# A nanobody against the UPF0235 protein MBHS_01059

Let us begin with the surface the nanobody covered: a strand, part of a helix and nearby loops, with greasy side chains flanked by charged ones. It belonged to the UPF0235 protein MBHS_01059 from Candidatus Venteria ishoeyi.

The target sequence was: MLLQVQIQPRASRDEIVGEIATEQGPRLKIRITAPPIDGKANAHLRKLLAKIFGIAKTRIHIINGETSRNKRLRICAPKKLPEDIQKE

The starting nanobody was: QVQLVESGGGSVQAGGSLRLSCAASGSTFIVLTYGWFRQAPGKEREGVAALSRIRGTTYYADSVKGRFTVSLDNAKNTVYLQMNSLKPEDTALYYCAASNAADLLPLIGNNANYWGQGTQVTVSA

Numbering ran sequentially along each chain. The binder's CDR1 and CDR2 lay against the target's I16, K51 and I52, while CDR3 followed the stretch from R13 to I16. Every structure and outcome here was computed, and none was confirmed by experiment. Each variant was made from the best design so far, which I'll call the parent.

## 1. I54D

Our verdict on I54D was a severely impaired binder, as predicted. In CDR2, I54 had packed against the target's K51 and I52, and with aspartate the model could not place the nanobody reliably. A short, charged side chain was probably a poor substitute for that hydrocarbon contact.

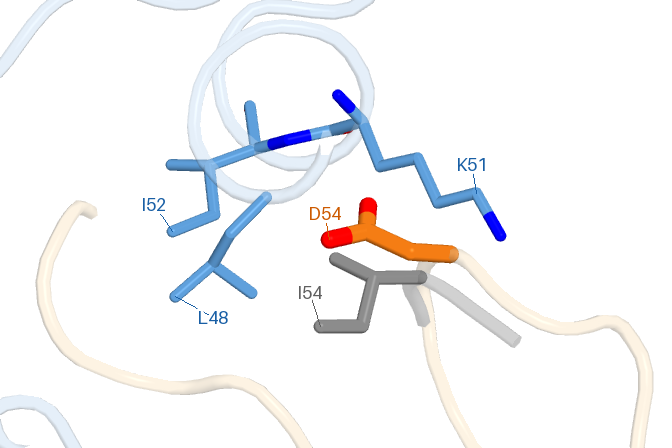
I54D, laid onto the parent's pose near target L48, K51 and I52, with the old side chain gray, the new one orange and target residues blue. Dashes in these pictures mark polar contacts in a single prediction; the text counts only contacts that most of the models share.

## 2. D103E

The bottom line on D103E was far poorer predicted binding. D103, in CDR3, had rested against the target's R13 and formed a salt bridge with it. Glutamate kept the charge but gave no dependable pose, suggesting that the extra methylene spoiled the geometry.

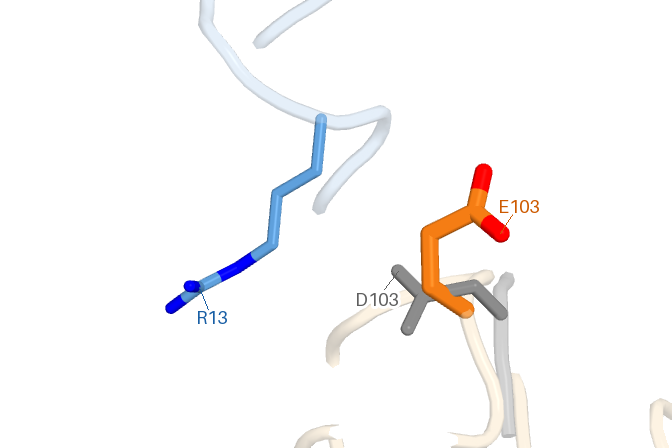
D103E beside target R13.

## 3. I54T/A102G

The nanobody bearing I54T/A102G was expected to stick far worse than the parent, and its position became uncertain. Threonine reduced the greasy bulk facing target K51 and I52. Glycine removed the methyl from a CDR3 residue that had packed and hydrogen-bonded, backbone to backbone, with target D14. Either could have been responsible.

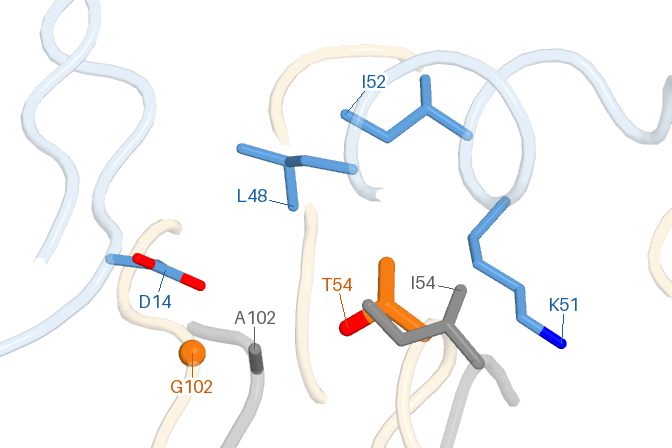
I54T/A102G with target D14, L48, K51 and I52.

## 4. R53S/A101D

For R53S/A101D, the computed verdict was a much weaker binder, with no settled placement. R53, in CDR2, had hydrogen-bonded to the backbone of target I52 and leaned on K80, despite their like charges. A101, in CDR3, had only grazed target R13, D14 and E15. Serine may have lacked reach, or aspartate may have been repelled by the two acids.

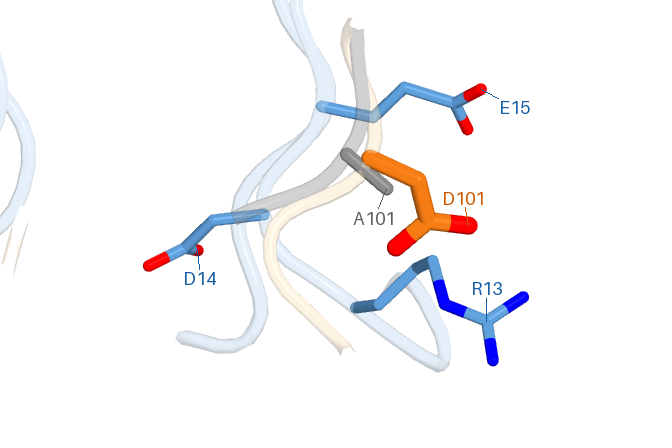
A101D, laid onto the parent's pose near target R13, D14 and E15.

## 5. F29I/R55K

F29I/R55K came down to far poorer predicted binding. The F29 ring in CDR1 had nestled among target I52, F53, L81 and P82, while R55 in CDR2 paired with target D14. Although the mutations preserved greasiness and charge, no reliable pose emerged, and their effects could not be separated.

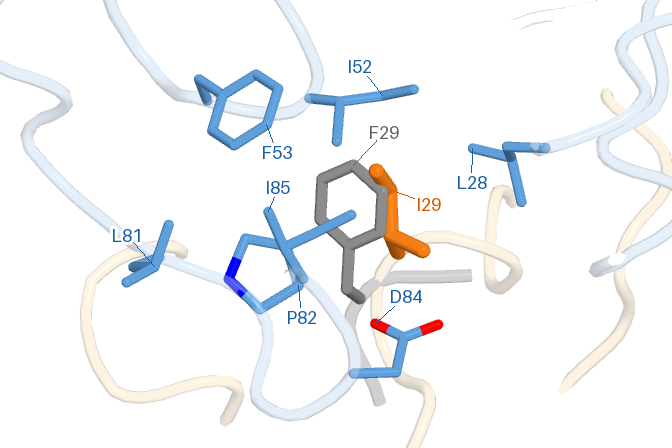
F29I among target L28, I52, F53, L81, P82 and I85.

## 6. A101R

With A101R, the nanobody was predicted to hold on much less well. The alanine had merely brushed target R13 through E15, yet arginine left the model unsure of the complex. Perhaps this position had little room for a long side chain.

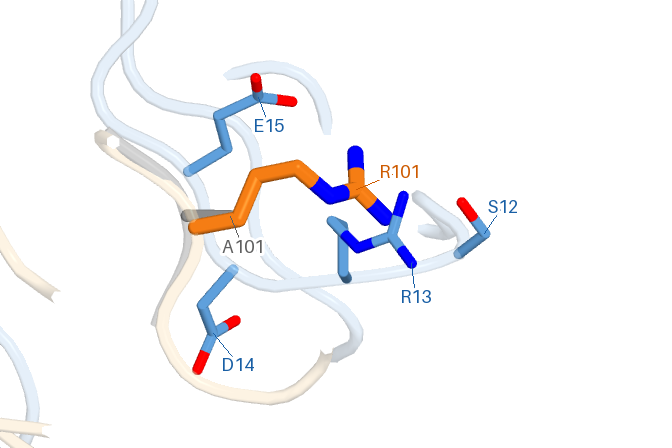
A101R, laid onto the parent's pose near target S12, R13, D14 and E15.

## 7. I30M

The verdict on I30M was a roughly equivalent binder in the prediction. Methionine packed against target I16 just as the CDR1 isoleucine had, so this spot apparently accepted either hydrophobic shape. The parent kept I30.

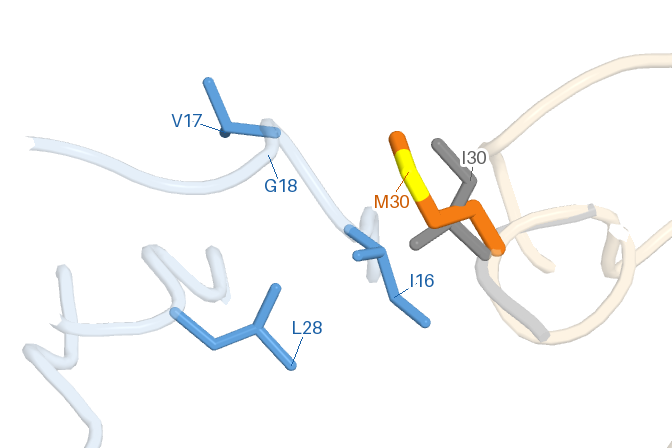
I30M with target I16, V17, G18 and L28.

## 8. F29D/I54W

The upshot of F29D/I54W was a steep fall in predicted binding, without a trustworthy pose. Aspartate put a charge where F29 had met the target's hydrophobic cluster, and tryptophan added considerable bulk where I54 had met target K51 and I52. Both were plausible culprits.

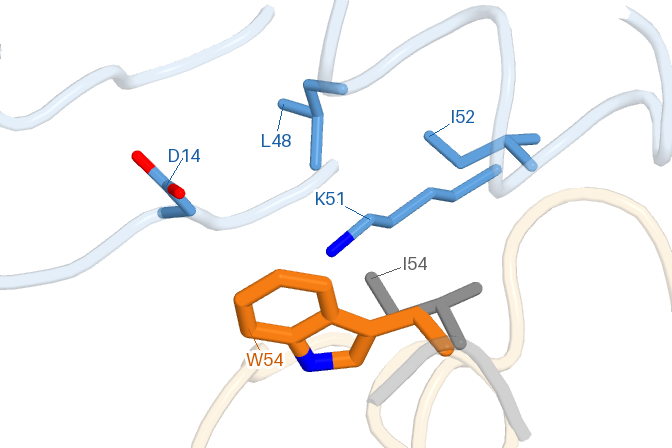
I54W, laid onto the parent's pose near target D14, L48, K51 and I52.

## 9. F29L/N100R

Carrying F29L/N100R, the nanobody was expected to stick far worse, and it could not be placed with confidence. Leucine gave up the aromatic ring. N100, in CDR3, had made two hydrogen bonds to the backbone of target I16, an arrangement that arginine may have disturbed. Neither mutation was tested alone.

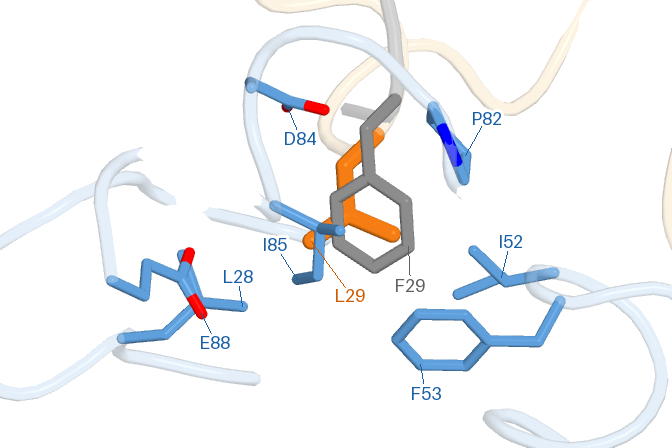
F29L among target L28, I52, F53, P82 and I85.

## 10. A102K

A102K was judged a greatly impaired binder by the model, which found no convincing pose. Lysine might seem a natural partner for target D14, but the alanine had lain close enough for their backbones to hydrogen-bond. A long side chain probably obstructed that approach.

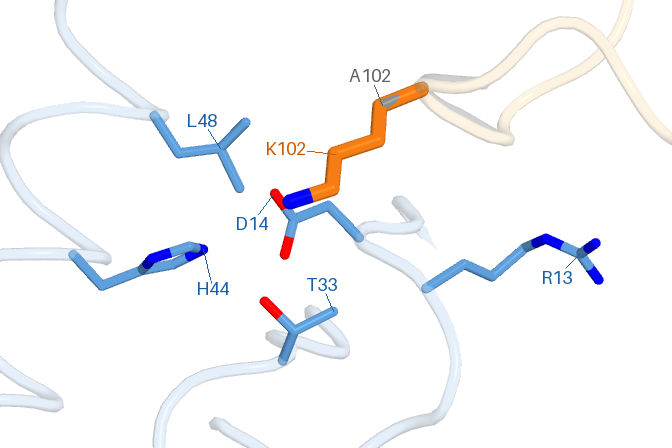
A102K, laid onto the parent's pose near target R13, D14, H44 and L48.

## 11. D103N

For D103N, the bottom line was much weaker computed binding and an uncertain pose. Asparagine kept aspartate's size but lacked the charge for a salt bridge with target R13. Together with D103E, this suggested that both charge and length mattered.

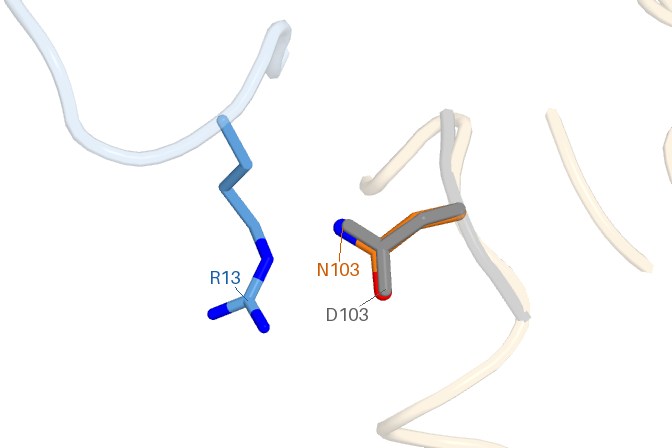
D103N, laid onto the parent's pose near target R13.

## 12. G26V/N100S

The G26V/N100S nanobody was predicted to cling far less well, again without a clear placement. G26 had made no lasting target contact, though valine could have strained CDR1. Serine shortened the residue that had hydrogen-bonded to target I16. The blame could not be assigned.

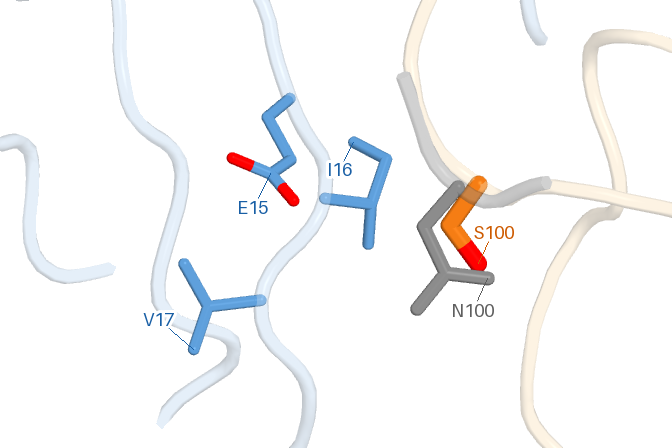
N100S, laid onto the parent's pose near target E15, I16 and V17.

## 13. F29L/R55T

On F29L/R55T, the predicted verdict was severe impairment, with no dependable pose. The mutations removed the ring from the target's hydrophobic cluster and the charge that had paired with target D14. Every variant lacking F29 had fared badly, although each carried a second mutation.

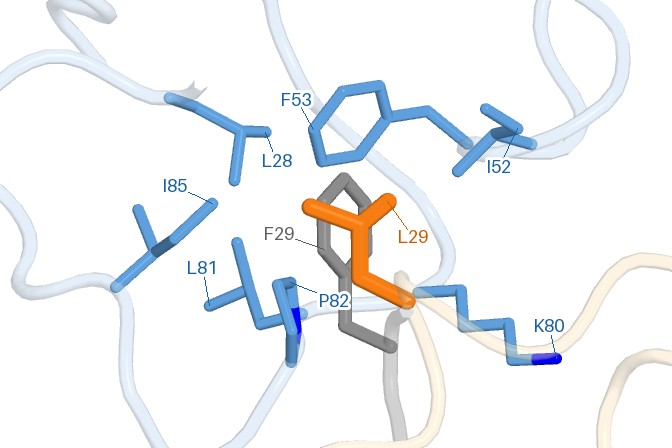
F29L near target L28, I52, F53, L81, P82 and I85.

## 14. R55E

The bottom line on R55E was improved predicted binding. Reversing this CDR2 charge exchanged the salt bridge to target D14 for packing and a salt bridge with target K51. The original pairing was therefore dispensable, which cast more suspicion on the F29 mutations that had accompanied R55K and R55T. This variant became the parent.

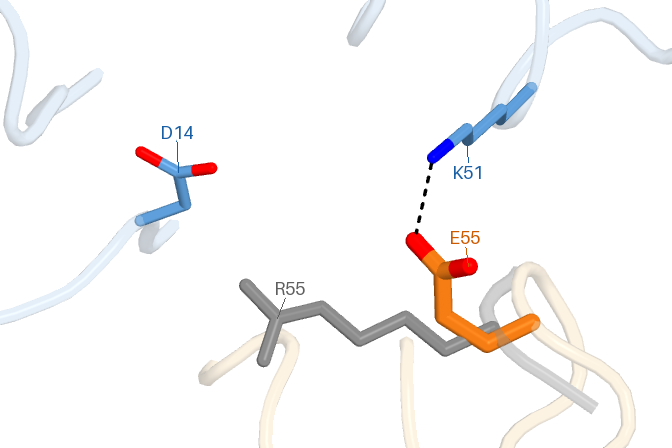
R55E with target D14 and K51.

## 15. N110G

Adding N110G gave a nanobody expected to stick worse than its parent. Neither residue at this CDR3 position touched the target steadily, yet the binder's D103 lost its salt bridge to target R13, and its R53 stopped packing on target K80. Glycine may have loosened the loop. N110 stayed.

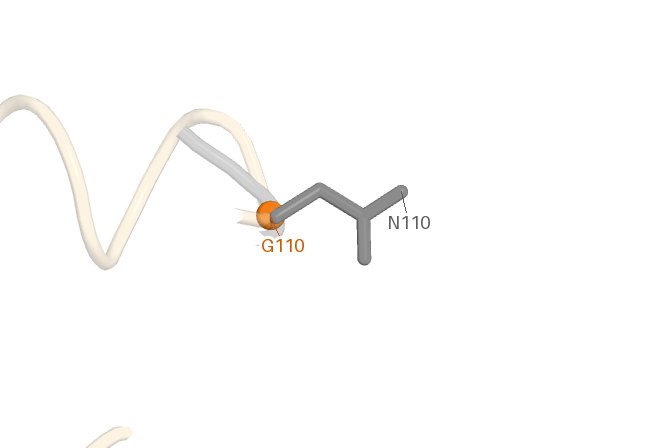
N110G, with no target residue close enough to be drawn.

## 16. L105G

L105G earned a verdict of improved binder in the prediction. The CDR3 leucine had only skimmed target R13; glycine made no steady contact, but the binder's neighboring P106 now packed against that arginine. Removing the side chain perhaps let the loop settle. The gain came even though E55 lost its contacts with target K51. L105G joined R55E in the parent.

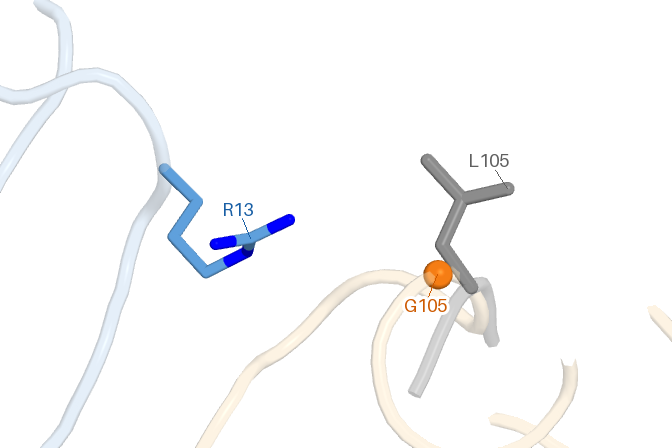
L105G near target R13.

## 17. S27R/T33A

The nanobody bearing S27R/T33A was predicted to stick better than the parent. Neither CDR1 position had been in steady contact before. R27 now formed salt bridges with target E19 and D84 and packed on D84, while A33 remained out of contact. The new charge pairs offered the likelier explanation, but no variant isolated them. Both mutations were kept.

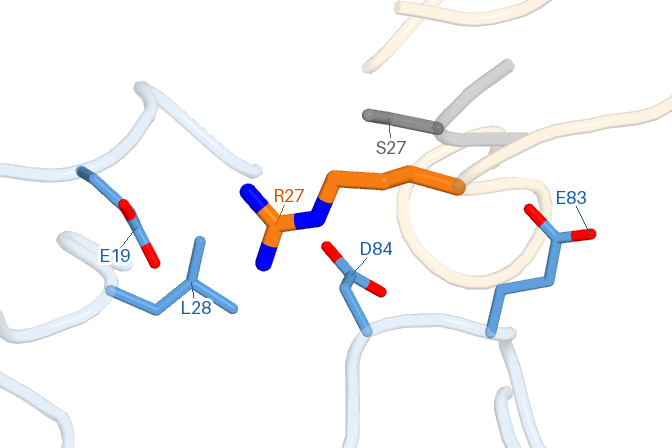
S27R with target E19, L28, E83 and D84.

## What the target wanted

The best design was S27R/T33A/R55E/L105G. Its predicted binding was far better than that of the start, with moderate confidence in the interface.

Its sequence was: QVQLVESGGGSVQAGGSLRLSCAASGRTFIVLAYGWFRQAPGKEREGVAALSRIEGTTYYADSVKGRFTVSLDNAKNTVYLQMNSLKPEDTALYYCAASNAADLGPLIGNNANYWGQGTQVTVSA

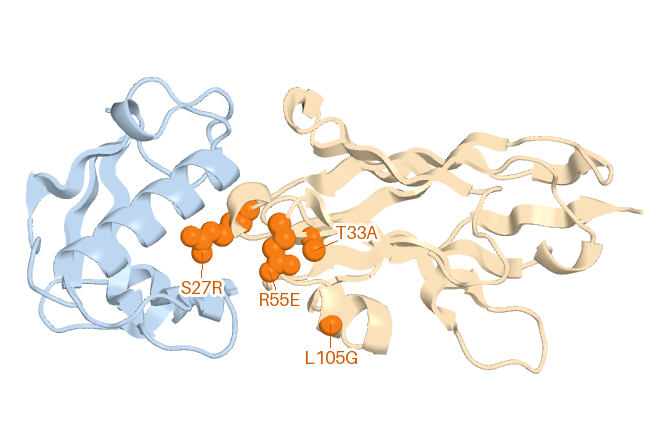
The final complex, with the target pale blue, the binder pale orange and the side chains that differ from the start as orange spheres.

So what did the predictions favor? First came hydrophobic coverage. The binder's F29 ended up against target L28, I52, P82 and I85, and its L32 against I16 and I52. Isoleucine or methionine at binder position 30 covered target I16, while isoleucine at 54 met target L48 and K51.

Second came close backbone contact. The binder's N100 and small A102 hydrogen-bonded to target I16 and D14, and its R53 to the backbone of target I52.

Third came well-placed charges: aspartate at binder position 103 for target R13, supported by P106 with glycine before it, and probably arginine at 27 for target E19 and D84. Glutamate was favored at 55, although its salt bridge did not persist.

The predictions argued against aspartate at binder position 54, long basic side chains at 101 or 102, lengthening or neutralizing D103, and glycine at 110. Replacing F29 or N100 also looked risky, on the weaker evidence of paired mutations.